The binder, a nanobody, covers a face of beta strands and neighboring loops on a DUF1830 domain-containing protein from an unclassified Pseudanabaena. Aromatic and aliphatic side chains share this surface with several arginines.

Target sequence: MSKRCLCQYRNLERSVRVVRAASDKNCYIERSVFPQQYFVFWATRDTTLEVFSSLSAHLLLEDRISCDRLEVGEGDRDVF

Starting nanobody: EVQLVESGGGLVQAGGSLRLSCVASGISLGDDFMAWYRQPPGNERDWVATIAEDYRLLADSVKGRFTVSRDNAKNTLYLQMNSLEPEDTATYYCWDQDNDIWGQGTLVTVSS

The two are predicted to dock like this:
């Protein structure tokens, strides 16, 4: 049972990272995230965030993070 | 044509307030996952606030000073900015994740 969650990624590295996540087969999220910057997005818990570094003209896969590990805790959300 | 257009930026003194608007056309915002980002001069775009169907989240740096809201009758996302500081100087962008579109931005300058 794939439940969507609010996800937060922070780039703790010293260089830019490009992150990619798909919300389904036809959707594609790709963003550059600079050191200490955040990317906040909505995804299913079993979506994988692929983290790339940039080397010359190429993206090099550095990590694959399950989005359930990026979920924002309930104490950090304000209910409207 | 589908687009988001930010407005409401300008020059304000520290301690002041501004309300930014992000008006959607060509789509209905509904309960879309929306966010505000900002890009300070000479720096990269960074997250400020998120609004979704049943919750909101603010970055720690703006918590207690900024509020995010949505008026579906006007198809508009808002960012209320209070107690502004010079560090809040940036171009502010809205993002609709469901449609993966960004606005062109509105500049906020906070003078000391």
């Amino acid at each position: 049972m794939s439940k969507r969650c609010l996800c937060q990624y922070r780039n703790l590295e010293r260089s830019v990272r490009v992150v990619r996540a798909a919300s389904d087969k036809n959707c594609y999220i790709e963003r550059s995230v600079f050191p200490q910057q955040y990317f906040v997005f909505w995804a299913t818990r079993d979506t994988t965030l692929e983290v790339f570094s940039s080397l010359s003209a190429h993206l090099l896969l550095e990590d694959r993070i399950s989005c359930d590990r990026l979920e924002v805790g309930e104490g950090d959300r304000d209910v409207f | 044509e589908v687009q988001l257009v930010e407005s409401g930026g300008g020059l304000v003194q520290a301690g002041g307030s501004l309300r930014l608007s992000c008006v959607a056309s060509g789509i209905s915002l509904g309960d879309d996952f929306m966010a505000w980002y900002r890009q300070p001069p000479g720096n990269e775009r960074d997250w400020v606030a998120t609004i979704a169907e049943d919750y909101r989240l603010l970055a720690d740096s703006v918590k207690g000073r900024f509020t995010v809201s949505r008026d579906n009758a006007k198809n508009t996302l808002y960012l209320q900015m209070n107690s502004l500081e010079p560090e809040d100087t940036a171009t502010y962008y809205c993002w609709d994740q469901d449609n993966d579109i960004w606005g062109q931005g509105t500049l906020v300058t906070v003078s000391s």

Nothing here is assayed: all structures and effects on binding are a model's predictions. Numbering runs sequentially along each chain, without an antibody scheme.

Initially, the binder's CDR loops meet target L6, F41 and W42, among others, while its framework lies against target R31, F34, Q37, Y38 and V40. Each round changes the running best, beginning with this nanobody, and only improvements carry forward.

Round 1. What does Y55->L in CDR2 do?

Result: It is computed to be neutral. The tyrosine rests against target L6, W42 and R77. The leucine variant cannot be placed reliably, so whether it replaces those contacts is unknown.

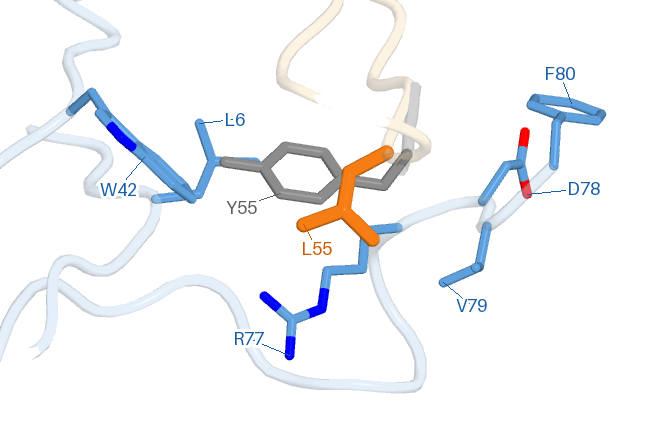
Y55->L near target L6, W42 and R77, with the old side chain gray, the new one orange and target residues blue. Dashes in these pictures mark polar contacts in a single prediction; the description keeps to bonds found in a majority of the models.

Round 2. How does T50->W/Q97->L/D100->Y, spanning CDR2 and CDR3, fare?

Result: The set is computed to be unfavorable. Binder T50 touches target V40, binder Q97 hydrogen-bonds to the target's W42 backbone, and binder D100 pairs with target R31. Leucine cannot make that hydrogen bond, nor tyrosine that salt bridge, but the new pose is uncertain and no single cause is isolated.

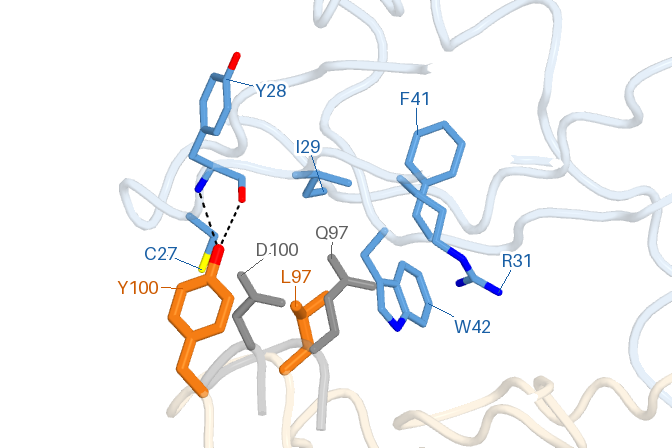
Q97->L/D100->Y with target I29, R31, F41 and W42.

Round 3. What about R56->K/Q97->R/D100->F in the same loops?

Result: This is computed to be unfavorable, with no dependable pose. Binder R56 lies against target F80, and lysine preserves its charge. In CDR3, removing an acid and adding an arginine may suit the area around target R31 poorly.

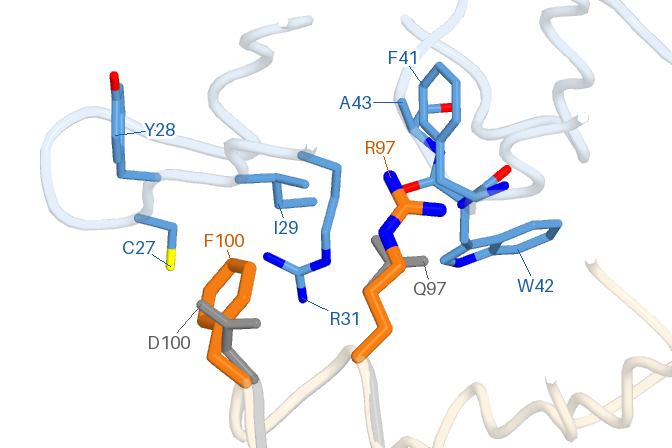
Q97->R/D100->F, laid onto the earlier pose, with target I29, R31 and W42.

Round 4. Does R56->M in CDR2 matter?

Result: The computed outcome is about the same. Besides touching target F80, the arginine bonds to target D78 backbone to backbone. Methionine could preserve both interactions, though its placement is unresolved.

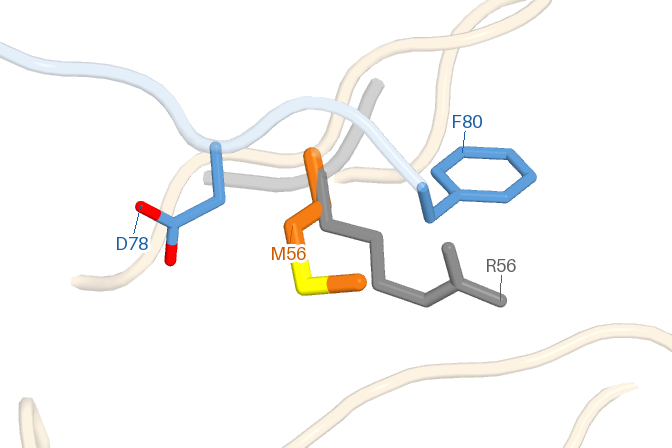
R56->M with target D78 and F80.

Round 5. What follows from F33->Y/R56->D/Q97->F, one change in each CDR?

Result: Together they are computed to be unfavorable. Binder F33 sits among target L6, F41 and W42. The changes add a hydroxyl there, reverse the charge at binder position 56 and remove the glutamine's hydrogen-bonding amide. Any could matter, and the modelled complex is too uncertain to say which.

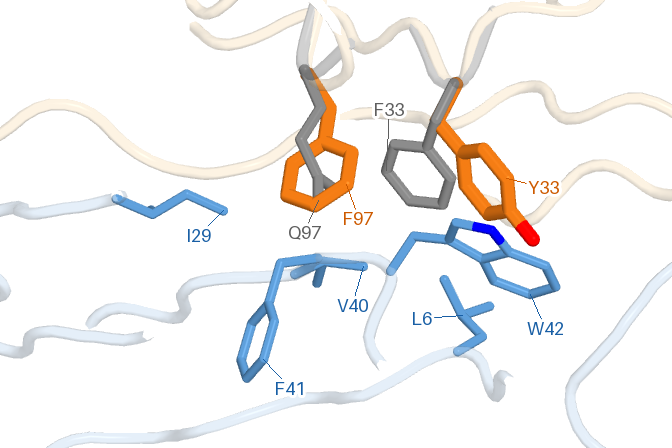
F33->Y/Q97->F, laid onto the earlier pose, with target L6, F41 and W42.

Round 6. How does F33->V in CDR1 compare?

Result: It is computed to be neutral. Valine gives up the ring's contacts with target L6, F41 and W42 and only grazes target V40. The binder shifts, also losing framework packing against target F34 and Q37. The contacts do not explain why this costs so little.

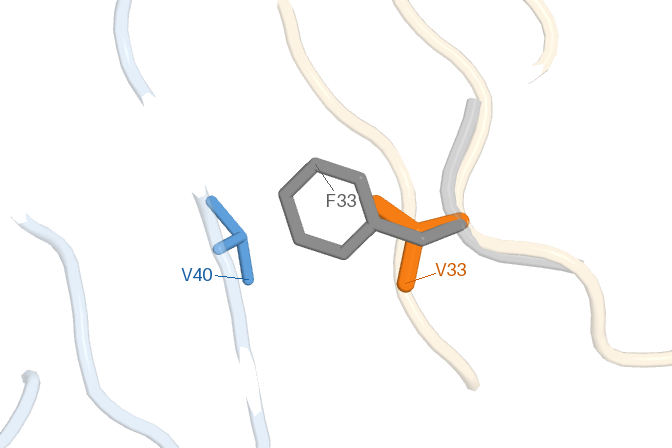
F33->V with target V40, the old binder laid onto the new pose.

Round 7. What happens with F33->L/Y55->R/L57->H in CDR1 and CDR2?

Result: The combination is computed to be favorable and becomes the running best. Binder L33 retains contact with target F41 and W42. Binder R55 trades the tyrosine's packing for a hydrogen bond to the target's V72 backbone. Binder H57 leaves target L6 and D76, stays against V72, and adds packing on V40 and a hydrogen bond to Q8. Binder A52 and E53 also reach target W42. The new hydrogen bonds may help, but the credit cannot be divided.

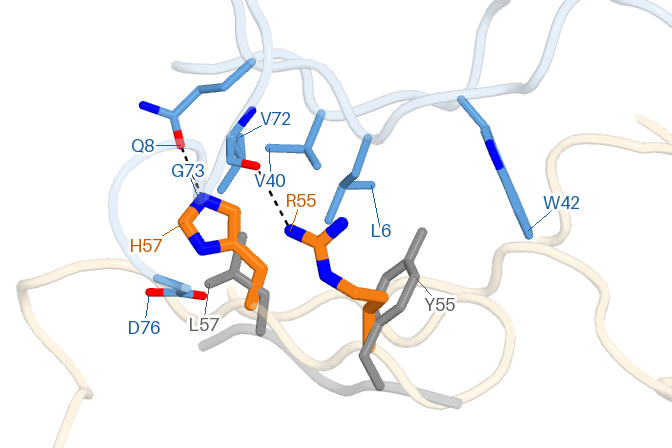
Y55->R/L57->H with target Q8, V40 and V72.

Round 8. What is the effect of D31->E in CDR1?

Result: Little difference is computed. Aspartate only brushes target W42 and glutamate finds no lasting partner, so there seems little to gain or lose.

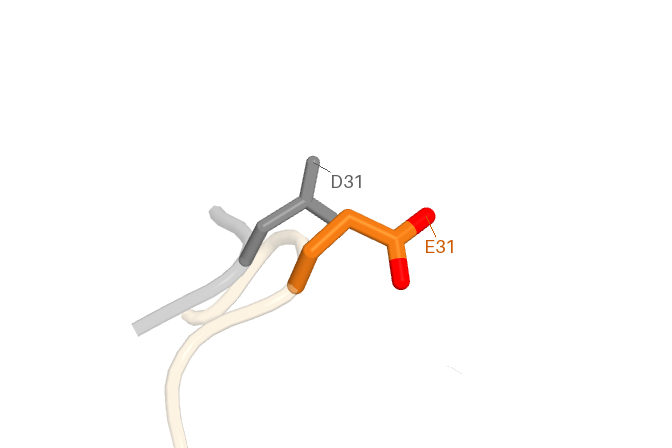
D31->E, with no target residue close enough to draw.

Round 9. How does Q97->L in CDR3 fare alone?

Result: It is computed to be strongly unfavorable, and the pose becomes unreliable. Glutamine lies against target I29, F41 and W42 while hydrogen-bonding to the W42 backbone. Leucine is similar in size but has no polar group, suggesting that the bond matters even in these hydrophobic surroundings.

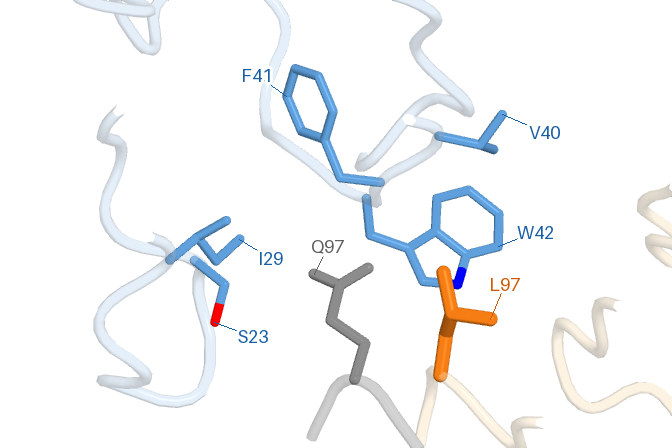
Q97->L with target I29, F41 and W42.

Round 10. And T50->I in CDR2?

Result: This change is computed to be strongly unfavorable. Threonine sits against target V40. Isoleucine replaces its hydroxyl with a larger, nonpolar group, so crowding or lost polarity could be responsible; no trustworthy pose distinguishes them.

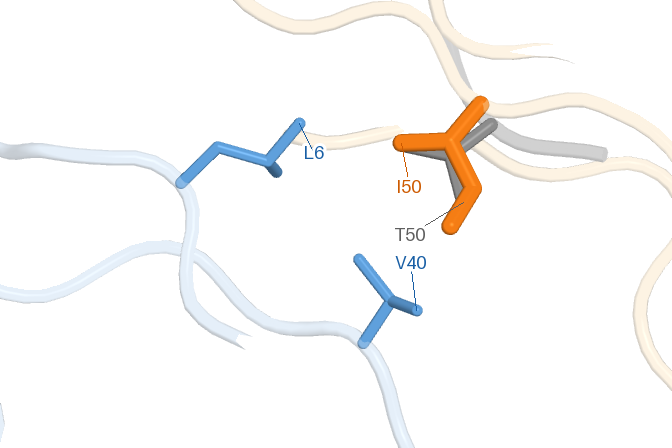
T50->I with target L6 and V40.

Round 11. What does A52->F in CDR2 do?

Result: It is computed to be favorable and joins the running best. Alanine reaches only target W42, whereas phenylalanine spans target R4, L6 and W42, plausibly burying more nonpolar surface. Binder E53 moves from target W42 to R4, binder D98 gains a hydrogen bond to target W42, and binder Q97 leaves target I29.

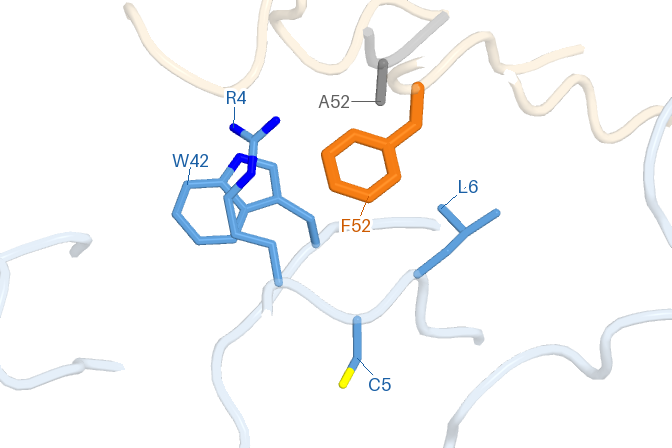
A52->F with target R4, L6 and W42.

Round 12. How does D31->Y/L33->P/D98->N in CDR1 and CDR3 compare?

Result: The trio is computed to be strongly unfavorable. Binder Y31 finds no stable contact, P33 exchanges target F41 for R4, and the asparagine loses the aspartate's hydrogen bond to target W42. Binder T50 moves from target V40 to L6 and W42, while binder W47 and F52 lose some packing. This rearrangement may be the cost, though no one change can be blamed.

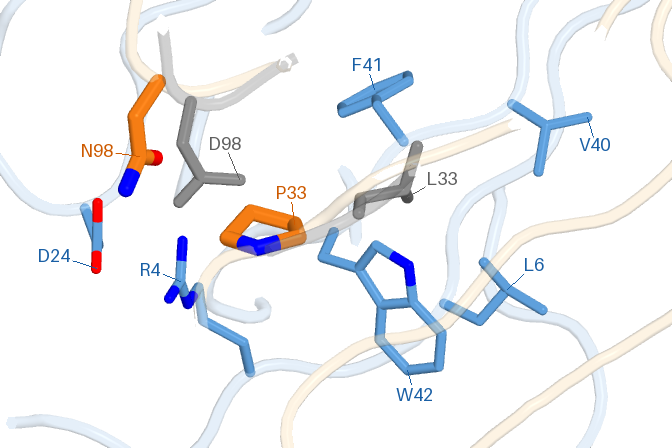
L33->P/D98->N with target R4, F41 and W42.

Round 13. What comes of G30->E/H57->M/N99->S, one change per CDR?

Result: These are computed to be favorable, and all enter the running best. Binder positions 30 and 99 have no persistent target contact before or after. Methionine gives up the histidine's hydrogen bond to target Q8, keeps V40 and V72, and adds L6. A flexible, nonpolar chain plausibly suits that patch, although its effect is not isolated. Binder E53 stops packing against target R4 but holds a salt bridge to it.

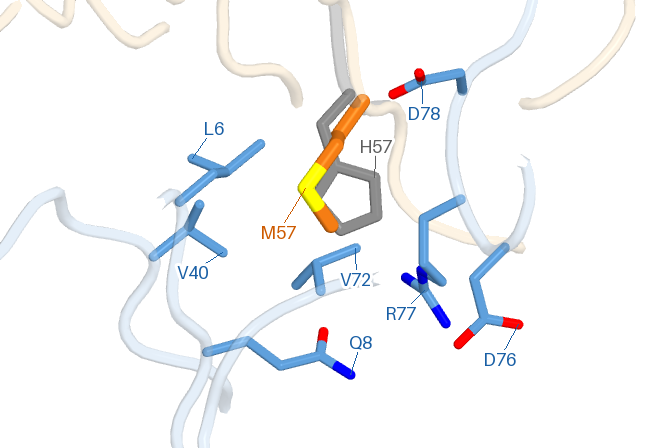
H57->M with target L6, Q8, V40 and V72.

Round 14. What about D31->E/F52->H/R56->Y in CDR1 and CDR2?

Result: The outcome is computed to be strongly unfavorable. Binder position 31 loses the backbone hydrogen bond it now makes to target R4. Histidine packs and hydrogen-bonds with target W42 but lacks the phenylalanine's reach to R4 and L6. Tyrosine settles against target D78, V79 and F80, where arginine made little contact. Binder D100 gains a salt bridge, but binder E53 loses its own, and binder Y37 and R55 lose hydrogen bonds to target R31 and G73. The losses apparently outweigh the gains.

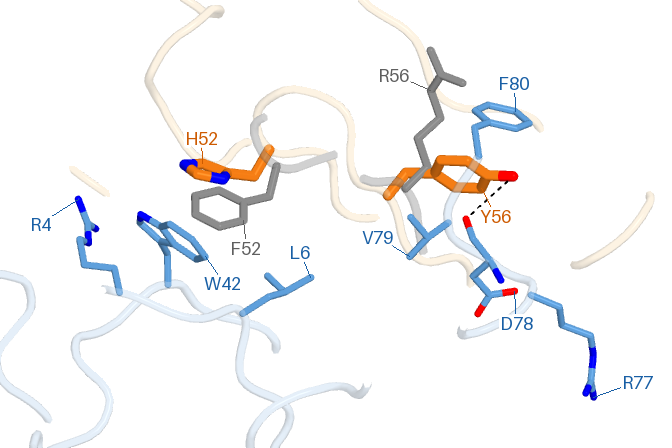
F52->H/R56->Y with target R4, L6, W42 and D78 to F80.

Round 15. How does T50->I/F52->M/E53->W, all in CDR2, fare?

Result: It is computed to be strongly unfavorable, leaving the binder's placement uncertain. It removes the ring against target R4, L6 and W42 and the acid paired with R4. Since T50->I is costly alone in round 10, the other changes cannot be judged separately.

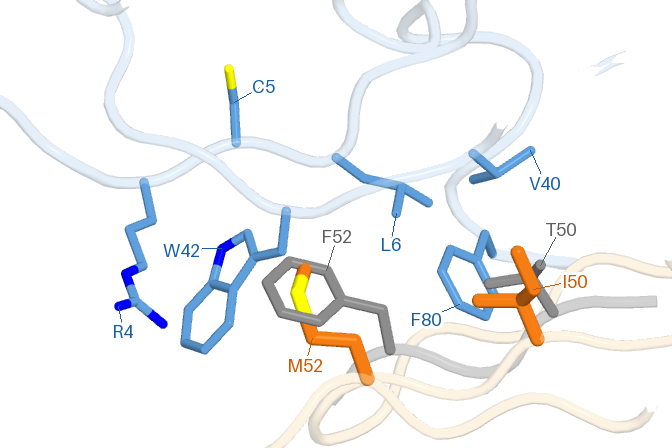
T50->I/F52->M with target R4, L6, V40 and W42.

Round 16. What does D31->E alone do in the present running best?

Result: It is computed to be neutral. Both residues hydrogen-bond to target R4 through their backbone, which probably makes side-chain length unimportant. This points toward the other changes as the problem in round 14.

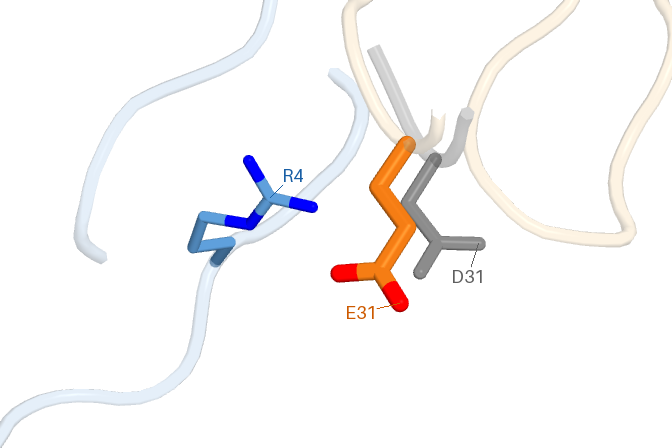
D31->E with target R4.

Round 17. What is the effect of L33->A in CDR1?

Result: The change is computed to be strongly unfavorable. Alanine keeps target W42 but loses F41. Binder T50 gains contacts with target L6 and W42, while binder D31, D46 and W47 lose theirs with target R4, Q37 and Y38, respectively. Leucine's bulk may help seat this version of the interface. Size is no universal rule, however, since valine is tolerated in the starting design with a shifted pose.

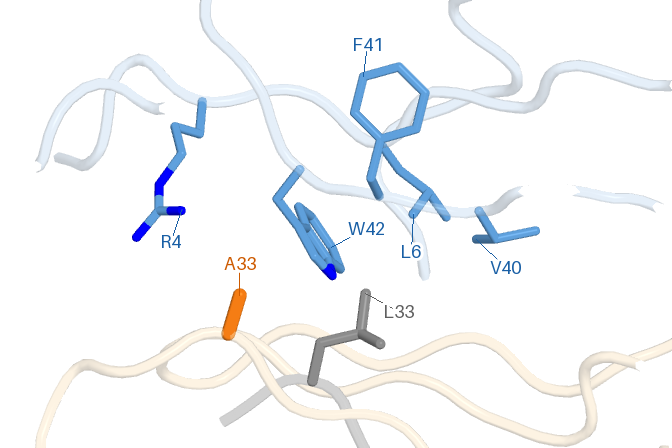
L33->A with target L6, F41 and W42.

The overall best is the design from round 13, computed to be far more favorable than the start, with a confidently predicted interface. It carries G30->E/F33->L/A52->F/Y55->R/L57->M/N99->S.

Final nanobody: EVQLVESGGGLVQAGGSLRLSCVASGISLEDDLMAWYRQPPGNERDWVATIFEDRRMLADSVKGRFTVSRDNAKNTLYLQMNSLEPEDTATYYCWDQDSDIWGQGTLVTVSS

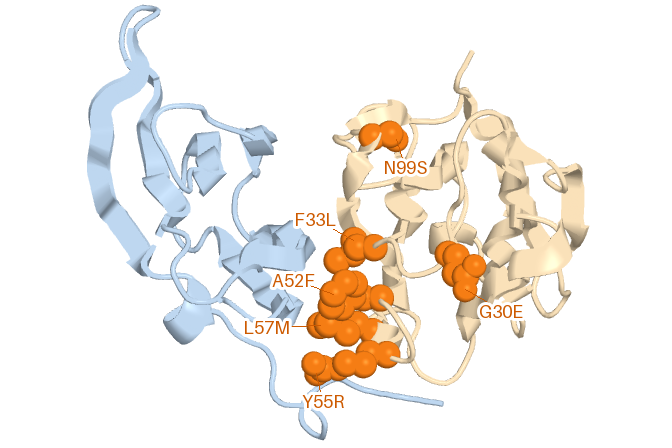
The whole final complex, target pale blue and binder pale orange, with side chains that differ from the start as orange spheres.

The predictions favor nonpolar cover over target L6, V40, F41 and W42, supported by well-placed polar contacts. On the binder, single changes best support phenylalanine at 52, leucine rather than alanine at 33, a small polar threonine at 50, and a glutamine at 97 that can bond to the target's backbone. Flexible, nonpolar M57 and backbone-bonding R55 are favored within combinations.

Around them, the modelled interface pairs binder E53 with target R4 and binder D98 with target W42, while the binder's aromatic Y37, W47, W95 and W102 engage target R31 and Y38 to V40. Binder position 31 accepts either acid, and 56 tolerates methionine in the starting design.

The predictions disfavor cutting binder L33 down to alanine, or making binder T50 or Q97 aliphatic merely because their neighbors are hydrophobic. Combinations that replace binder F52 or put proline at 33 also fare poorly.